# Substitutions in a nanobody against a DUF6933 protein

The target was a DUF6933 domain-containing protein from Pseudomonadota.

Target sequence: MLYLKCTTDVQKALGLTKANLSEPEPSKAPLGHWYVNRFDLARHKALVFMSEPTLLSFILYEGKKPLSPTTLPQMFLAGLSQLLLLRGFSQNVVEKAITPYHTGLFAKTDSRSALGSLNDIVARYQWSVEGSGGLDSCDLTAIIMQANKAPQRRLGWDSAWNAVEAKLSKLS

Starting nanobody, numbered sequentially rather than by an antibody scheme: EVQLVESGGGLVQPGRSLTLSCAASGFTVSNAFMGWYRQAPGKQRELVAAIYSGKTSYADSVKGRFTISRDNAKNSIYLQMNSLRPEDTALYYCAAFLRFSADMYWGQGTQVTVSS

Predicted starting complex, target first:
């Protein structure tokens, strides 16, 4: 079961009401529940997704298709699959990692510390993309891959990639 | 604007080969994460093979039998399917994910049926 813990901006963008939001159950997925925020990135709107237990993150810049409660989980699965394959995880490991996420629900954000990490990650993406001359000039894939190598205080100054490797090594 | 057009599906006997083609327009295939997905009746859509950033990946069930490739001059990707088995029977979709864009594009699908 996927729980997408959505900030207020995401809830508004999706048209979610209180009836659309569930209380998260404990996750059985290796990468846990995910935080989602919508933010400004170099004259675009973008989504950031962050794994709560590993702080693994990626962004998707918004294109022509509208966001909806149906499309957001599909965007998440596509983005996560791409990210893990680009990192070099086998397709078998990636499929096992995302299998719990084929059914998805929405929730409120519920941790101040997770939101703090999410806000720090957003700021790092904004700095990296703008420092590279904006979305049209940057290597967005390289920026996302490098962002997940950064030491994270909430991981004891380990990286999100190392936390993900620990979680996914058990699936092979 | 963005279009993916699949071709090459059909009915074949077990052990035979097929080549699927996917012609892309509205973007450059070398700049995208491109994949072949399949969906058998009553099953979830699954990623069969992907090509991205000079790398390829395969589902374990097709590894060694299927090969994904890209032709940048024709702006196309291909799936060479060898040693076909009845369990490879599915609707095969070409898909494109434009470098962490929120938009993902799908073709209409092409049917592959493997039976005696």
């Amino acid at each position: 079961m996927l729980y997408l813990k959505c900030t207020t901006d995401v809830q508004k963008a999706l048209g979610l009401t209180k009836a659309n939001l569930s209380e998260p159950e404990p996750s059985k997925a290796p990468l846990g529940h995910w935080y989602v925020n919508r933010f400004d990135l170099a004259r675009h709107k973008a989504l950031v997704f962050m794994s709560e237990p590993t702080l693994l993150s990626f962004i998707l810049y918004e294109g022509k298709k509208p966001l909806s409660p149906t499309t957001l989980p599909q965007m998440f699965l596509a983005g996560l699959s791409q990210l893990l394959l680009l990192r070099g995880f086998s397709q078998n490991v990636v499929e096992k990692a995302i299998t719990p996420y084929h059914t998805g629900l929405f929730a409120k954000t519920d941790s101040r510390s997770a939101l703090g990490s999410l806000n720090d990650i957003v700021a790092r993406y904004q700095w990296s993309v703008e420092g590279s001359g904006g979305l049209d000039s940057c290597d967005l894939t390289a920026i996302i891959m490098q962002a997940n190598k950064a030491p994270q205080r909430r991981l004891g100054w380990d990286s999100a990639w190392n936390a993900v490797e620990a979680k996914l090594s058990k699936l092979s | 604007e963005v279009q993916l057009v699949e071709s090459g599906g059909g009915l074949v006997q077990p052990g035979r080969s097929l080549t699927l083609s996917c012609a892309a327009s509205g973007f450059t295939v070398s700049n995208a994460f491109m994949g072949w997905y399949r969906q058998a009746p009553g099953k979830q859509r699954e990623l069969v093979a992907a090509i991205y950033s000079g790398k390829t990946s395969y589902a374990d069930s097709v590894k060694g039998r299927f090969t994904i490739s890209r032709d940048n001059a024709k702006n196309s990707i291909y799936l060479q399917m060898n040693s076909l088995r009845p369990e490879d029977t599915a609707l095969y979709y070409c898909a494109a994910f434009l470098r962490f864009s929120a938009d993902m594009y799908w073709g209409q699908g092409t049917q592959v049926t493997v039976s005696s």

All structures and outcomes below were model predictions, and none was tested by experiment.

Round 1. S57->V in the binder's CDR2 was predicted to weaken binding greatly. The serine had lain against target Q91 and hydrogen-bonded to it, whereas the valine variant could not be placed reliably. Valine lacks the hydroxyl, but the contacts did not establish why the loss was so large. The starting design remained the incumbent.

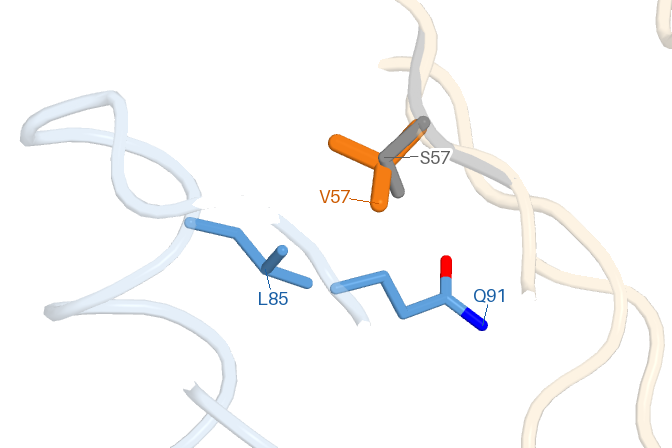
S57->V near target L85 and Q91, with the variant overlaid on the earlier pose (old side chain gray, new orange, target residues blue). Dashes in these pictures mark polar contacts in a single prediction; the description keeps to bonds found in a majority of the models.

Round 2. The combination of F33->N, K55->G and R99->K, one in each CDR, was likely a major setback. Binder F33 had rested on target Q82 and L85, while the other two residues only grazed the target. The variant had no dependable pose. Losing the aromatic ring was a plausible cause, though no substitution was isolated.

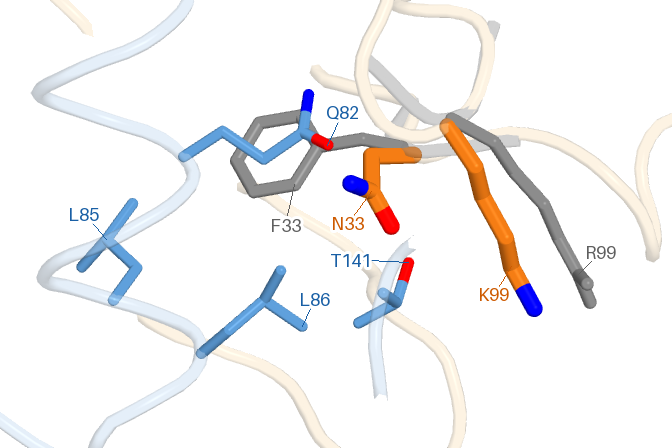
F33->N and R99->K, overlaid on the earlier pose, near target Q82, L85, L86 and T141.

Round 3. The S57->I variant looked like a better binder than the incumbent in the model, and replaced it. Isoleucine traded the hydrogen bond to target Q91 for packing against the helix residues V94 and E95. The pose shifted, moving binder F33 off target L85 and onto A78 and S81. Isoleucine's extra carbon may have let it reach a surface that valine could not.

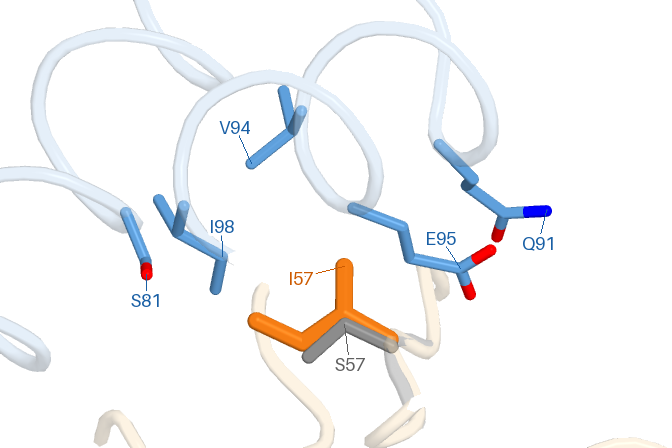
S57->I near target Q91, V94 and E95, with the old binder overlaid on the new pose.

Round 4. With the incumbent as the baseline, Y52->R in CDR2 lowered predicted affinity. Tyrosine had covered target Q82, L85 and L86. Arginine hydrogen-bonded to Q82 but left both leucines, suggesting that a charged group was a poor exchange for a ring on this largely hydrophobic patch.

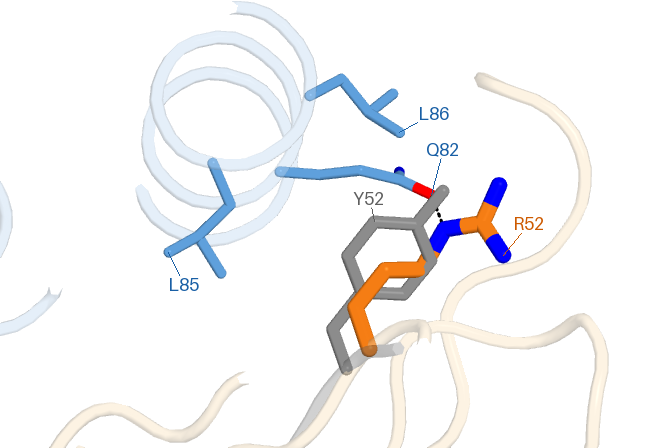
Y52->R beside target Q82, L85 and L86.

Round 5. The predicted affinity conferred by F97->L in CDR3 exceeded that of the incumbent, and the substitution was kept. Phenylalanine had touched target L60, A78, G79 and Q82. Leucine retained only A78, while binder F100 gained target L83. Removing a rigid ring may have let the loop settle better against the helix.

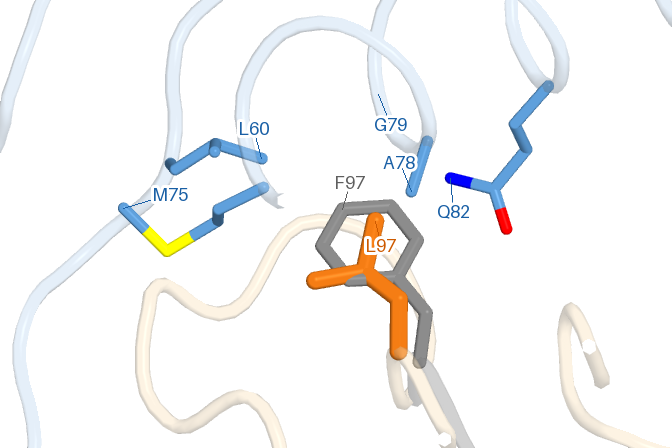
F97->L among target L60, M75, A78, G79 and Q82.

Round 6. Following Y52->I, the binder was expected to bind about as tightly as the incumbent, which stayed. Isoleucine held target Q82 and L85 but lost L86, which binder R99 picked up. Unlike arginine, it preserved some hydrophobic packing on the leucines, apparently enough.

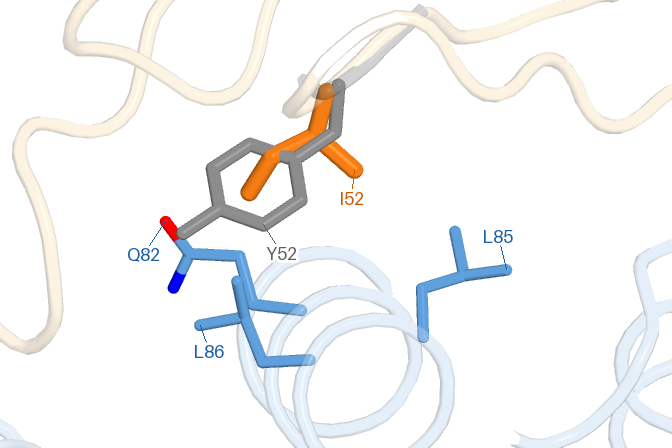
Y52->I beside target Q82, L85 and L86.

Round 7. R99->Y in the binder's CDR3 left predicted binding much as it was, and was not kept. The backbone hydrogen bond to target Q82 persisted. Tyrosine added packing on target Y61 and L140 and hydrogen bonds to the backbone of L140 and T141, yet these contacts brought no evident benefit.

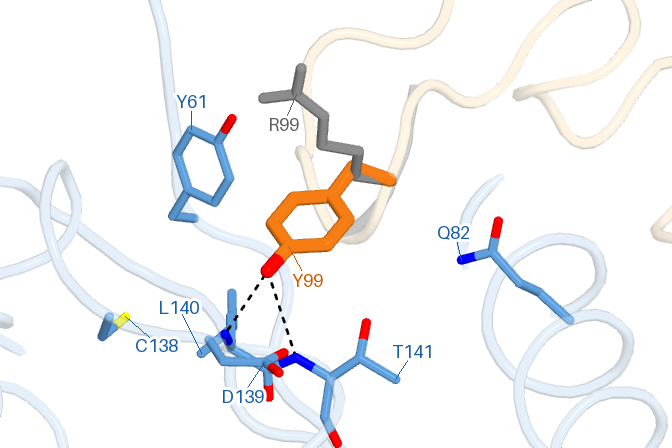
R99->Y near target Y61, Q82, L140 and T141.

Round 8. Together, S101->D, D103->L and M104->L in CDR3 were likely a large setback. Binder D103 had hydrogen-bonded to the backbone of the target loop G63, K64 and K65, which a leucine side chain cannot do. Position 101 largely withdrew from target Y61, while position 104 gained target A78. The lost loop bonds were a reasonable suspect, but the three effects could not be separated.

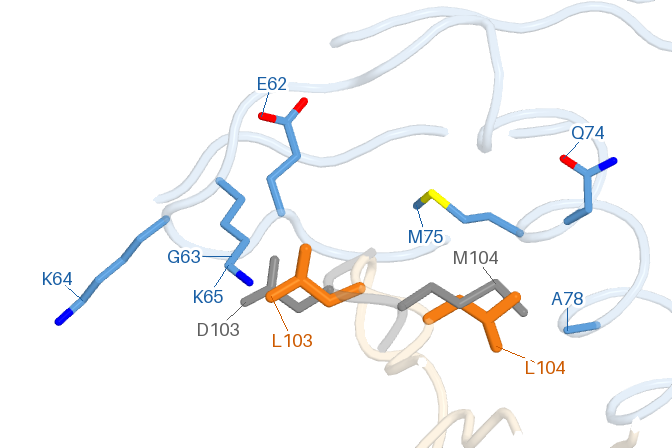
D103->L and M104->L near target G63, K64, K65, Q74, M75 and A78.

Round 9. The A102->Y variant was modelled as a far worse binder than the incumbent. This CDR3 alanine had nestled against target L60, E62 and M75 while pairing its backbone with strand residue Y61. Tyrosine kept those contacts and reached target L47 and L67, but binder D103 lost its bond to target G63. The ring probably crowded a tight site.

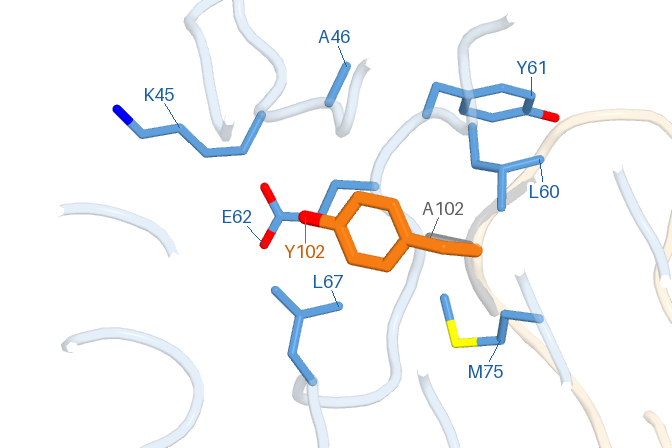
A102->Y among target L60, Y61, E62, L67 and M75.

Round 10. Relative to the incumbent, R99->H kept computed affinity near baseline and was not adopted. Histidine preserved the backbone bond to target Q82 and added contact with L140. As with tyrosine, the side chain seemed to matter little here.

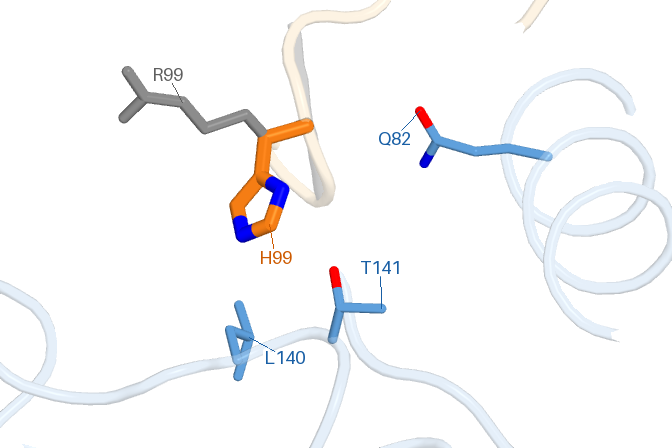
R99->H near target Q82, L140 and T141.

Round 11. The predicted affinity conferred by L97->M roughly equalled that of the incumbent, so leucine stayed. Methionine extended beyond target A78 to L60 and M75, while the binder's framework residues R45 and L47 lost packing on target Q74 and L77. Either aliphatic chain appeared to suit the space.

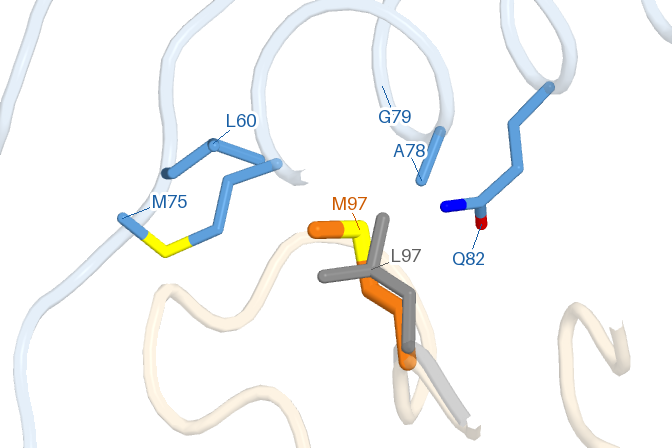
L97->M among target L60, M75, A78, G79 and Q82.

Round 12. Following I57->R, the binder was expected to bind much less tightly. Isoleucine had sat among target L85, Q91, V94 and E95, and with arginine no reliable placement emerged. A long, charged chain presumably fitted this partly hydrophobic site badly, despite the nearby glutamate.

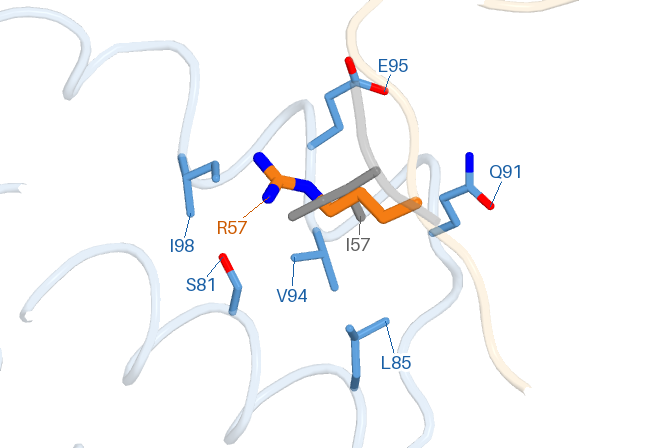
I57->R near target L85, Q91, V94 and E95.

Round 13. Y58->H, A102->L and M104->W in the binder sharply weakened predicted binding. In CDR2, position 58 kept its backbone bond to target E95. Leucine at 102 reached target L47 and L67, as tyrosine had, and tryptophan exchanged target Q74 for A78 and a backbone bond to K65. Binder R99 lost its bond to target Q82. Crowding at 102 would agree with round 9, though the other substitutions could have contributed.

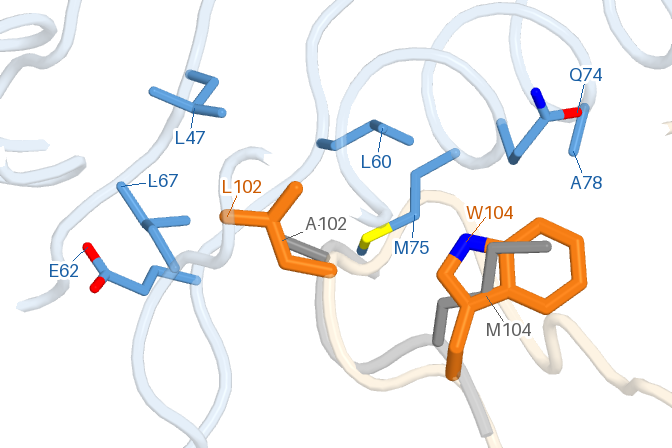
A102->L and M104->W near target L47, L60, L67, Q74, M75 and A78.

Round 14. F33->R in CDR1 was likely a severe setback. The ring had spanned A78, S81 and Q82 on the target helix. Arginine hydrogen-bonded to S81 and the backbone of A78 but gave up Q82, and binder F100 lost target F58 and L83. New polar bonds apparently could not replace a flat packing surface.

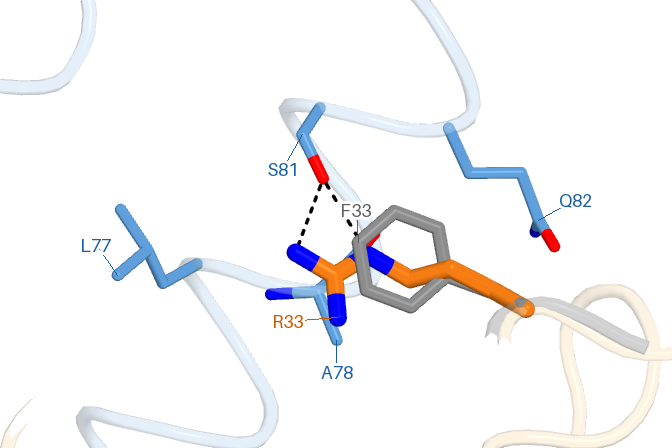
F33->R beside target L77, A78, S81 and Q82.

Round 15. In the model, the I57->Y variant looked like a much worse binder than the incumbent. Tyrosine kept target V94 and E95 and reached I98, but left L85 and Q91. Binder K55 and K63 also lost packing on target Q91 and E95, respectively. Taken with valine and arginine, this suggested a site selective for both size and shape.

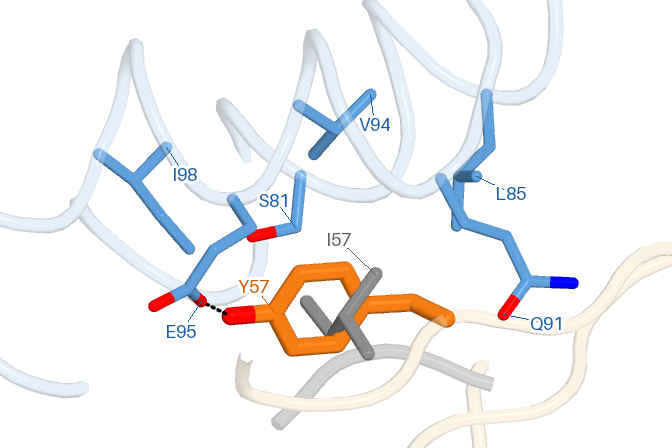
I57->Y near target L85, Q91, V94, E95 and I98.

Round 16. Against the incumbent baseline, A102->M lowered predicted affinity. Methionine added target A46, L47 and L67 to alanine's contacts, but binder D103 lost its bond to target G63 and its packing on K65. Extra bulk again seemed to disturb the neighbor, and flexibility may explain why methionine cost less than tyrosine.

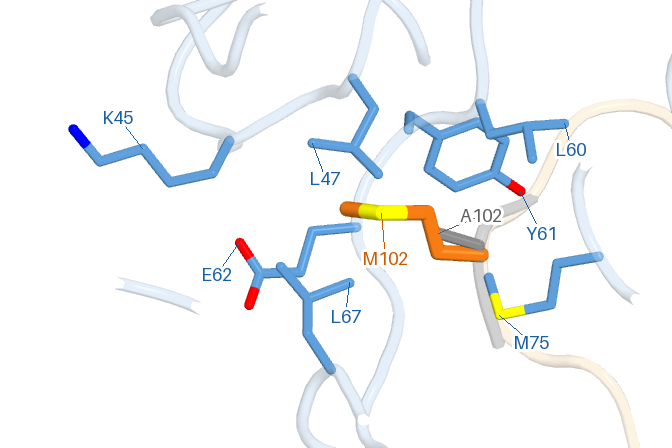
A102->M among target L47, L60, Y61, E62, L67 and M75.

Round 17. The computed affinity conferred by F100->T in CDR3 trailed far behind that of the incumbent. Phenylalanine had occupied a pocket formed by target F58, L60, Q82, L83, L86, T141 and I144, with its backbone paired to Y61. The variant yielded no trustworthy pose, probably because threonine was too small and polar to anchor there.

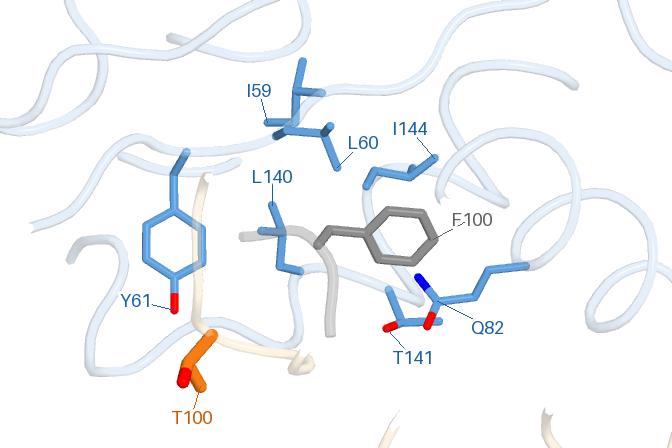
F100->T, overlaid on the earlier pose, near target L60, Y61, Q82, T141 and I144.

Round 18. Following S53->R, R99->G and F100->W, the binder was predicted to bind more tightly, and became the incumbent. Tryptophan kept the pocket contacts, added target G79 and L140, and hydrogen-bonded to T141. In CDR2, arginine reached target L86, where serine had made no lasting contact, while glycine at 99 retained the backbone bond to target Q82. Fuller occupation of the pocket was a plausible explanation, but no substitution could be credited alone.

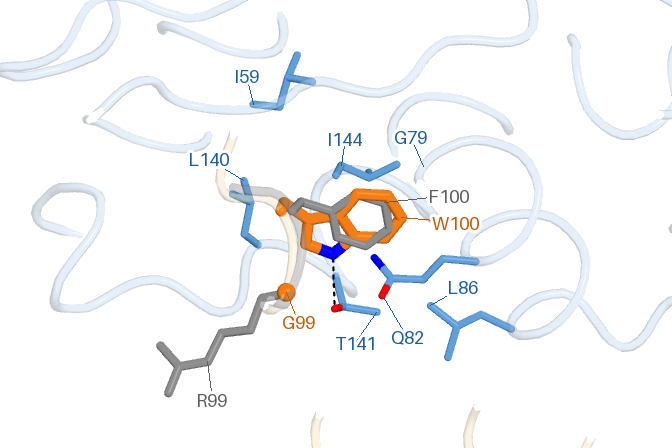
F100->W and R99->G near target G79, Q82, L86, L140, T141 and I144.

The best design overall carried S53->R, S57->I, F97->L, R99->G and F100->W. It had a confidently modelled interface and was predicted to bind far better than the starting nanobody.

Final sequence: EVQLVESGGGLVQPGRSLTLSCAASGFTVSNAFMGWYRQAPGKQRELVAAIYRGKTIYADSVKGRFTISRDNAKNSIYLQMNSLRPEDTALYYCAALLGWSADMYWGQGTQVTVSS

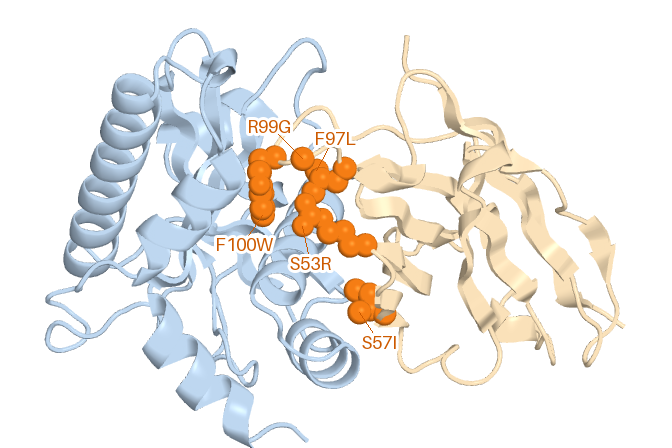
The final complex, with the target pale blue, the binder pale orange and side chains that differ from the start as orange spheres.

For this target, the predictions favored a large aromatic at binder position 100, set in the hydrophobic pocket between strand and helices, with the backbone at 100 and 102 paired to target Y61. They favored a small alanine at 102 and, less certainly, an aspartate at 103 to hold the target loop. Along the target helices, they preferred a binder with phenylalanine at 33, tyrosine or isoleucine at 52, isoleucine at 57, and leucine or methionine at 97. Position 99 tolerated varied side chains. They disfavored a small polar residue at 100, added bulk at 102, valine or tyrosine at 57, and arginine at 33, 52 or 57, even where it made new hydrogen bonds.